The binder covers a stretch of β-sheet and its bordering loops on a DUF3224 domain-containing protein from Deinococcus. The surface is largely nonpolar, with several methionines and a tyrosine among exposed backbone groups. All structures and changes in binding described here come from computation, not experiment.

Target sequence: MNASGTFTVQPRADAPAQTVPDIGRMVLDKRWSGELDGHSVVEMLTCMTPVAGSAVYVAIETVQATLGGRQGSFAFFHTGVSKRGRQSLTYRVVPDSGSGGLAGLSGELTLNVVEGVHHYTLDYTLPET

Starting binder, a 63-residue miniprotein: SEAYDIVVTIMYLQRKGLAPKEVYPMSLDELIEYLKENGITLEEVLEDAEKYRGFLEQIVPKK

The predicted pose of the binder on its target:
């Protein structure tokens, strides 16, 4: 099944202090719109190198949302890799993280940034009820 | 966008070892004043951020 829409991001300046100078930390609030409809919080670590366009982030994200008319929660895990401006993204549902109406959710998310807007497509499976 | 400016400023401060240890939500105006106290302009931060534009746009919208 596919779900599409957009999200917006609000950064929080209350990220915990760094324990290692080369690793940044960020907390982000997201508002998800479209077929995945809800809110999430992202816990992110970053490594930005001296080489232009070369950086990595890793994140765990907890979601409260409606998907396919079913209300629940789940988590994503995601990694963004940029090597001299060439980017790749892994963005997946954490196995067995779904609860409530989203119990058994599995999926993978893709992003397309168009004119500063985050467009997503979630390819997912959800048990029949 | 204000969200983009906040994100890149926090990341800049972290890379420079200038980020406060116990950070509560700061407005963009508060972050600009903090940069100024450390001899840094928002323009400098934004110019540095352009080196990672695609990466940063995956995290937060520039507009």
């Amino acid at each position: 099944m596919n779900a599409s829409g957009t999200f917006t991001v609000q950064p929080r300046a209350d990220a915990p202090a760094q324990t290692v100078p080369d690793i940044g930390r960020m907390v982000l609030d997201k508002r998800w719109s479209g077929e995945l409809d809800g809110h999430s919080v992202v816990e992110m670590l970053t490594c930005m190198t001296p080489v232009a366009g070369s950086a990595v982030y890793v994140a765990i994200e907890t979601v409260q949302a409606t998907l396919g008319g079913r209300q629940g929660s789940f988590a994503f895990f995601h990694t963004g890799v940029s090597k001299r401006g060439r980017q790749s993204l892994t963005y997946r549902v954490v196995p067995d993280s779904g609860s409530g109406g989203l119990a058994g959710l599995s999926g993978e998310l893709t992003l397309n940034v168009v004119e500063g807007v985050h467009h997503y497509t979630l390819d997912y499976t959800l048990p029949e009820t | 966008s204000e969200a983009y400016d906040i994100v890149v400023t926090i990341m800049y401060l972290q890379r420079k070892g200038l980020a406060p240890k116990e950070v509560y939500p700061m407005s963009l105006d508060e972050l600009i004043e903090y940069l100024k106290e450390n001899g840094i302009t928002l323009e400098e931060v934004l110019e540095d951020a352009e080196k990672y534009r695609g990466f940063l746009e995956q995290i937060v919208p520039k507009k």

Initially, the binder's first helix lies over target Pro11, Met26 and Met48, and its third helix runs across target Met44, Met48 and Tyr57, with the tail reaching His118. Each trial alters the best design so far, called the parent. Changes are always in the binder.

Trial 1, I10W, is predicted to be neutral, and the parent is kept. Ile10 in the first helix rests against target Met26, and tryptophan does the same. The larger ring finds no new partner, which suggests that the site tolerates bulk without rewarding it.

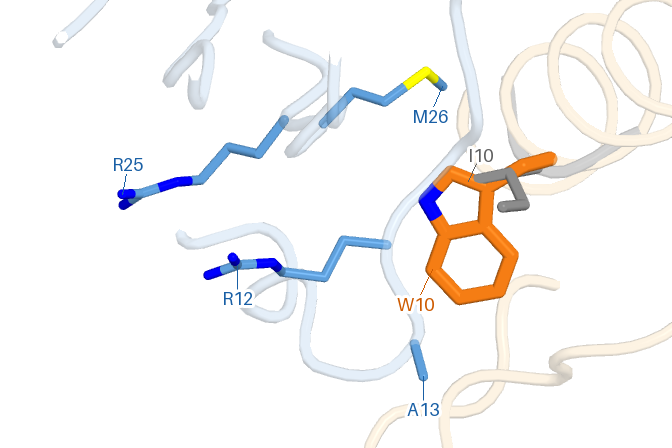
I10W near target Arg12, Ala13, Arg25 and Met26, with the old side chain in gray, the new one in orange and target residues in blue. Only one of the repeated predictions is pictured each time, with dashes for its possible hydrogen bonds; the description keeps to bonds found in a majority of the models.

Trial 2, P61T, ranks higher and becomes the parent. Pro61 in the tail contacts target Val9, Gly116 and His118. Threonine gives up Val9, stays against the other residues and forms a hydrogen bond to the Gly116 backbone. Unlike proline, it can donate hydrogen bonds, which probably suits the exposed backbone of this target loop.

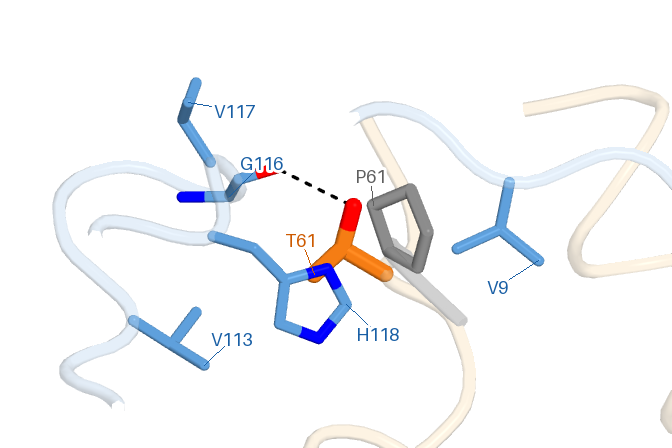
P61T with target Val9, Val113, Gly116 and His118.

In trial 3, Q58M is predicted to be beneficial and is carried forward. Gln58 in the third helix makes a backbone hydrogen bond to target His118, whereas methionine settles against target Gly80, Gln87 and Leu89. The His118 bond disappears, as does one from binder Gly54 to target Gln87. Covering this patch of sheet with a flexible, nonpolar side chain appears to outweigh those losses.

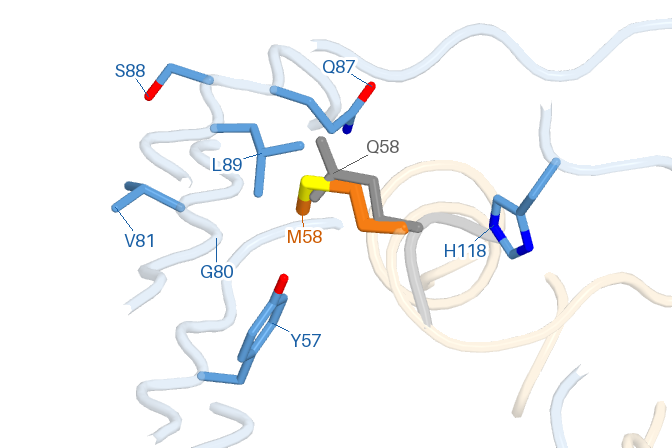
Q58M with target Gly80, Gln87, Leu89 and His118.

Trial 4 combines Q14T and E57H and scores below the parent. Gln14 in the first helix lies against target Gln18 and Gly24 and hydrogen bonds to the Arg25 backbone; the shorter threonine keeps only Gln18. In the third helix, histidine preserves the backbone bond from position 57 to target His118, while binder Pro25 loses contact with target Ala13. Lost reach at position 14 is a plausible cause, though the changes are not separated.

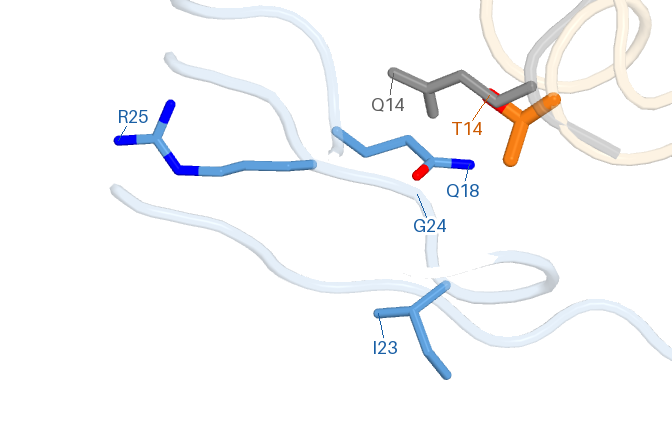
Q14T with target Gln18, Gly24 and Arg25.

Trial 5, I10M with P25I, ranks far lower. Methionine meets target Met26 as Ile10 does. In the loop after the first helix, Ile25 keeps the proline's contact with target Ala13 and adds a hydrogen bond between their backbones, and binder Tyr24 gains a bond to the target Arg25 backbone. These contacts do not explain the drop. Proline may help shape the loop, but neither change is isolated.

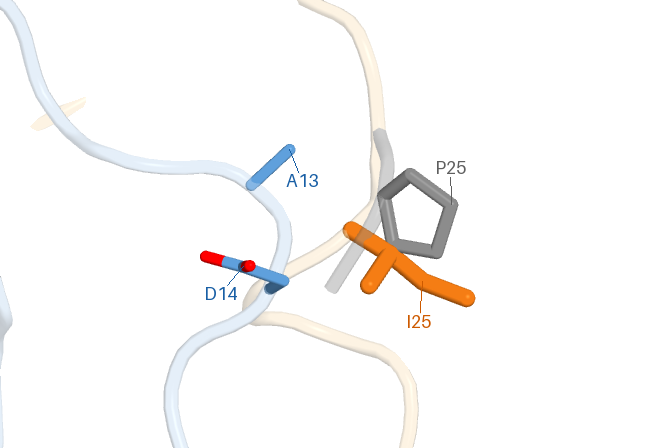
P25I with target Ala13 and Asp14.

In trial 6, R15K makes no appreciable predicted difference and is not adopted. Both side chains extend from the first helix to target Met48, although binder Met11 loses its own contact there. Arginine and lysine share a positive charge and an aliphatic stem, and the stem may be all that Met48 needs.

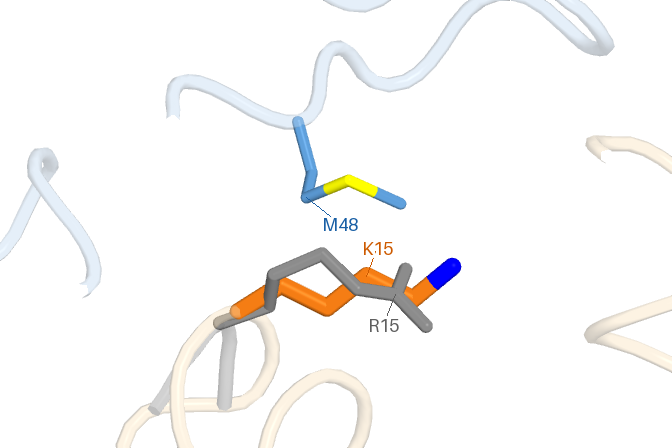
R15K with target Met48.

Trial 7 pairs I59Y with K63R and is predicted to be deleterious. Ile59 in the third helix sits on target Met44 and Tyr57, and tyrosine extends that footprint to Leu28. The terminal residue touches target Gly116 as either lysine or arginine. Binder Met11 gains target Thr46, and binder Met58 trades target Leu89 for Tyr57. The ring may disturb the fit of its neighbors, but a contribution from K63R cannot be excluded.

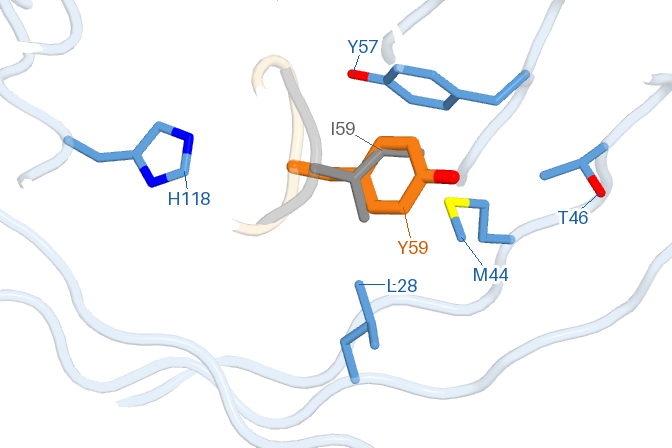
I59Y with target Leu28, Met44, Thr46 and Tyr57.

Trial 8, K63L, scores far below the parent. Lys63 contacts target Gly116, whereas leucine finds no stable partner. The contacts of binder Pro25 with target Ala13 and binder Met58 with target Leu89 also lapse. A long, charged residue may suit this exposed end better than a hydrophobic one, although the contacts hardly account for so large an effect.

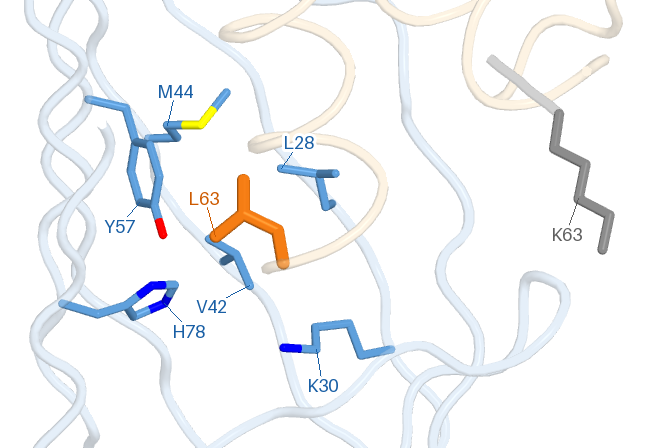
K63L with target Leu28, Met44, Tyr57 and His78, the old binder overlaid on the new pose.

Trial 9, Q14E, ranks level with the parent, which stays in place. Glutamate retains the contacts with target Gln18 and Gly24 and the hydrogen bond to the Arg25 backbone, so length and a polar tip seem to matter more than charge. Binder Val23 gains target Asp14. The Pro25 and Met58 contacts lost in trial 8 lapse here too, suggesting that their loss alone costs little.

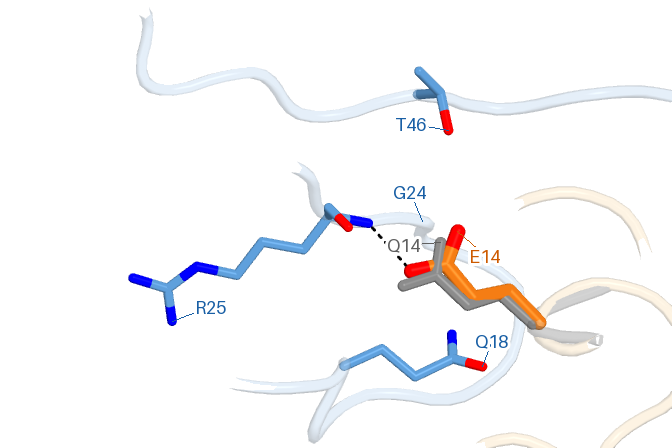
Q14E with target Gln18, Gly24, Arg25 and Thr46.

Trial 10 introduces Y52H and M58Q and ranks lower. In the third helix, histidine keeps the tyrosine's contacts with target Met48 and Gly53 and its bond to the Thr49 backbone, and adds Ala52 and Ser54. Gln58 leaves target Gly80 and Leu89 and hydrogen bonds to Gln87 and, through backbone, His118. Binder Gly54 regains its bond to target Gln87 and binder Leu56 reaches target Met48, but binder Thr61 loses target Val113. Since M58Q reverses the favorable change of trial 3, it is the likelier cause.

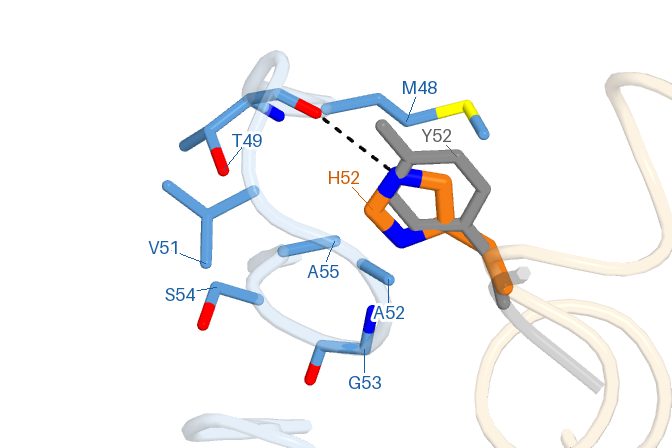
Y52H with target Met48, Thr49, Ala52, Gly53 and Ser54.

In trial 11, A19G is predicted to be neutral and is set aside. Ala19, in the loop after the first helix, only grazes target Gln18, and glycine makes no lasting contact. Binder Met26 replaces binder Pro25 against target Ala13. The alanine methyl group appears to contribute little.

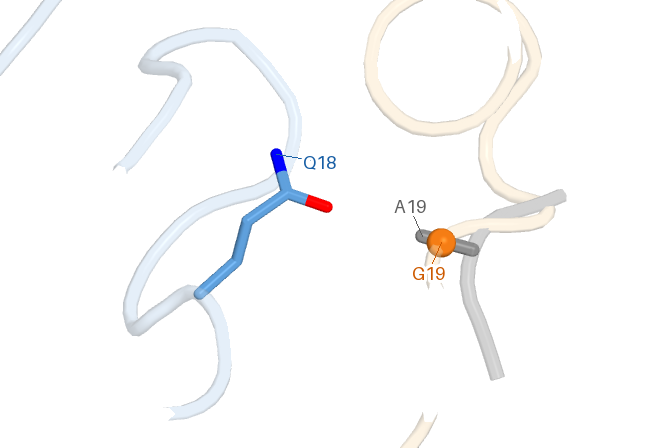
A19G with target Gln18.

Trial 12, V60Q, is predicted to be strongly deleterious. Val60, just past the third helix, only brushes target His118 in the parent. Glutamine reaches target Val9 and hydrogen bonds to its backbone, and binder Val23 gains target Asp14. However, binder Tyr52, Met58 and Thr61 lose target Gly53, Leu89 and Val113, respectively. The new bond may come at the price of unseating the helix and tail.

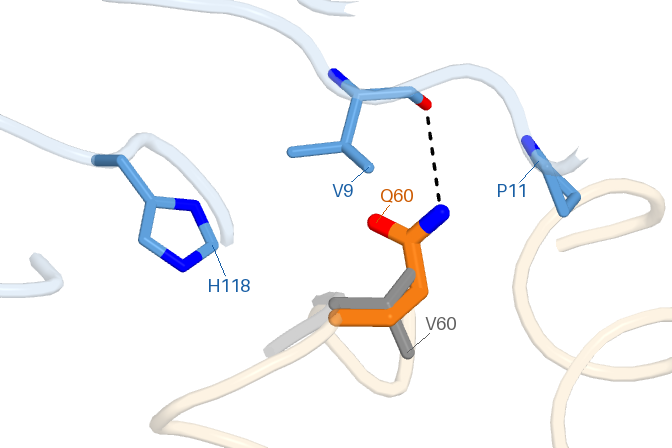
V60Q with target Val9, Pro11 and His118.

Trial 13, Q14L, scores below the parent. Like threonine in trial 4, leucine keeps target Gln18 but loses Gly24 and the bond to the Arg25 backbone; binder Pro25 again leaves target Ala13. Together with the neutral Q14E, this isolated change suggests that position 14 needs a polar group long enough to reach the target strand.

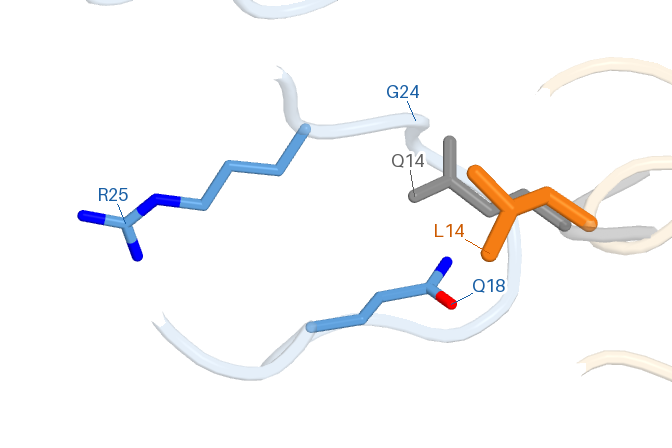
Q14L with target Gln18, Gly24 and Arg25.

Trial 14, Y24L with F55K, ranks far lower, and the model cannot place this variant reliably. In the parent, loop residue Tyr24 lies against target Ala15 and shares a backbone hydrogen bond with Asp14. Phe55 in the third helix nestles among target Met48, Ala55, Val56, Tyr57 and Ser82. A charged lysine is probably ill suited to that largely nonpolar site, but both aromatic rings are removed together, so their roles remain unresolved.

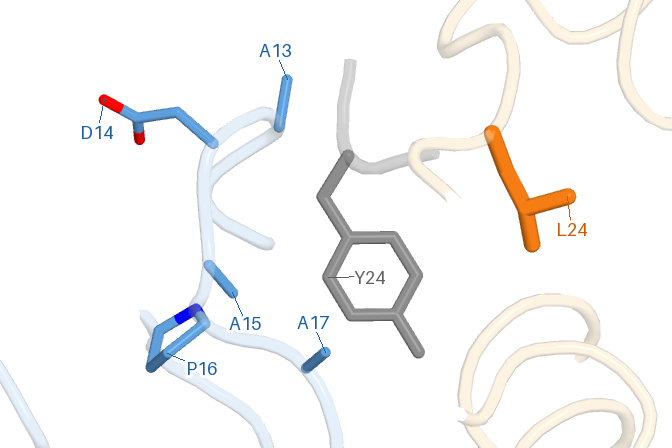
Y24L with target Ala13, Asp14, Ala15 and Pro16, the variant overlaid on the parent's pose.

Trial 15 combines Y52H with E57R and scores above the parent, which it replaces. His52 again adds target Ala52 and Ser54 to the tyrosine's contacts. Arg57 keeps the glutamate's backbone bond to target His118 and also lies against Val113, as its long aliphatic stem allows. Binder Tyr24 gains target Ala13 and hydrogen bonds to the Pro16 and Arg25 backbones, while binder Lys63 leaves target Gly116. Broader coverage on both sides of the helix may explain the gain, but neither change can be credited alone.

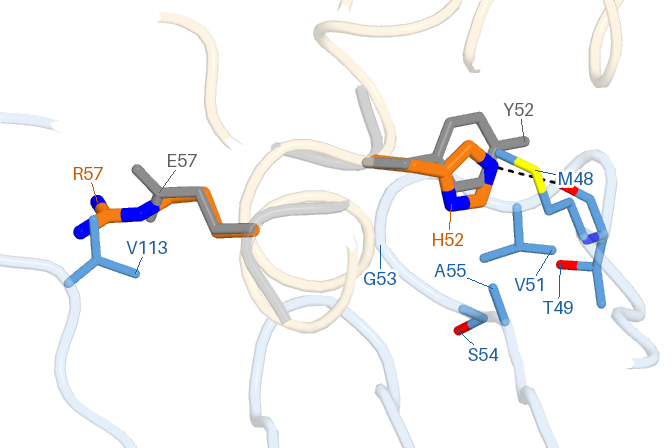
Y52H and E57R with target Met48, Thr49, Gly53, Ser54 and Val113.

In trial 16, I59L ranks far below the new parent. Leucine contacts target Met44 and Tyr57 just as isoleucine does. Binder Met11 gains target Thr46, and binder Gly54 and Met58 form backbone bonds to target Gln87 and His118, respectively. Meanwhile, binder Lys21 loses target Ala17, and binder Tyr24 loses target Ala15 and its bond to Pro16. Such distant effects from an isomer suggest that the shape of residue 59 sets how the whole binder sits.

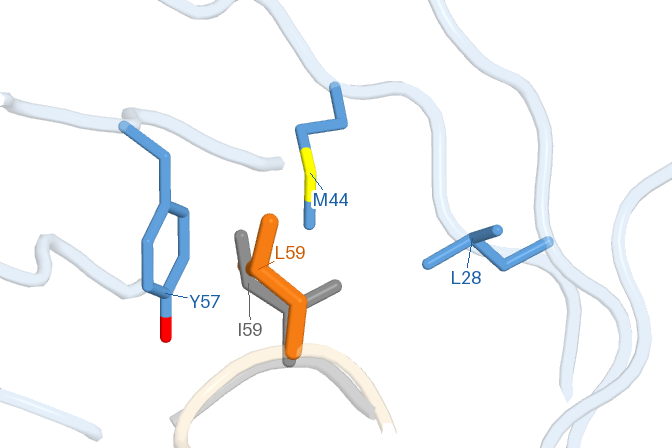
I59L with target Leu28, Met44 and Tyr57.

Trial 17, P25S, is predicted to be deleterious. Both proline and serine make only glancing contact with target Ala13. Nearby, binder Lys21 loses target Ala17, and binder Tyr24 loses target Ala13 and its bond to Pro16. Proline's rigid ring may hold these neighbors in position, a reading consistent with trial 5.

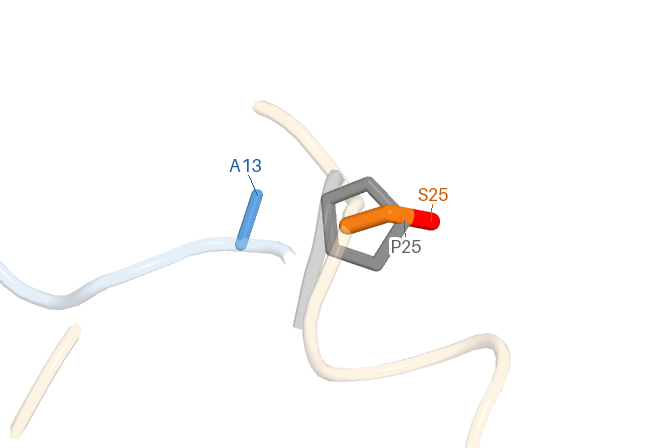
P25S with target Ala13.

Trial 18, I59M, scores far below the parent. Methionine also retains target Met44 and Tyr57. Binder Met11, Gly54 and Leu56 gain target Thr46, Gln87 and Met48, respectively, but binder Tyr24 loses target Ala15 and its bonds to Pro16 and Arg25. Every replacement tried at position 59 lacks isoleucine's β-branch and brings binder Met11 onto target Thr46, which hints at a shared shift in fit.

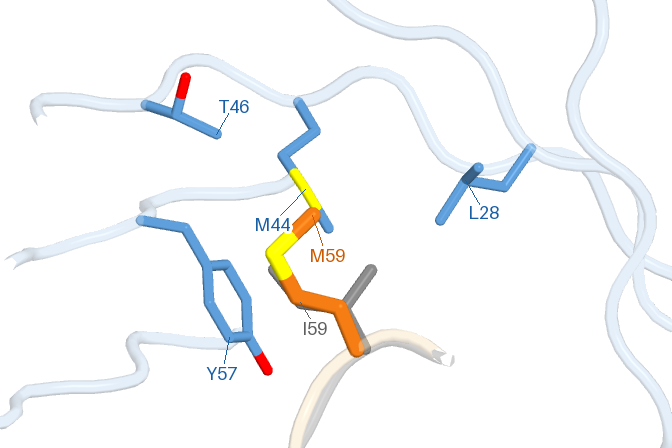
I59M with target Leu28, Met44, Thr46 and Tyr57.

The best design overall is that of trial 15, which carries Y52H, E57R, Q58M and P61T. It ranks far higher than the starting binder, and its interface is predicted with confidence.

Final binder: SEAYDIVVTIMYLQRKGLAPKEVYPMSLDELIEYLKENGITLEEVLEDAEKHRGFLRMIVTKK

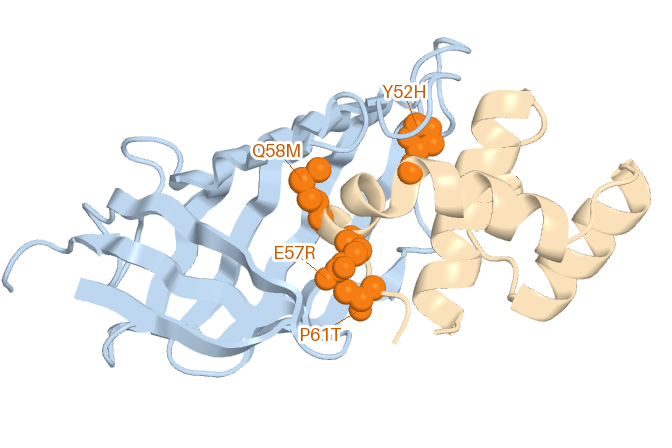
The final complex, with the target in pale blue, the binder in pale orange and side chains that differ from the start as orange spheres.

Against this target, the predictions favor a nonpolar center on the binder's third helix. Phe55 lies between target Met48 and Tyr57, β-branched Ile59 sits on target Met44 and Tyr57, and flexible Met58 covers target Gly80, Gln87 and Leu89. The first helix adds hydrophobic cover over target Pro11, Met26 and Met48 through residues 6, 7, 10 and 11, with room for tryptophan at position 10 and either arginine or lysine at 15.

Around that center, the predictions favor polar groups that reach the target's backbone: glutamine or glutamate at binder position 14 for Arg25, threonine at 61 for Gly116, and tyrosine at 24 for Pro16 and Arg25, apparently supported by Pro25. Binder His52 and Arg57 are favored as a pair. The predictions argue against replacing Ile59, even with similar hydrophobic residues, and against a short or nonpolar residue at 14, glutamine at 60, leucine at 63, or losing the rings at 24 and 55 together. An added hydrogen bond is no guarantee of stronger predicted binding, particularly when established contacts are displaced.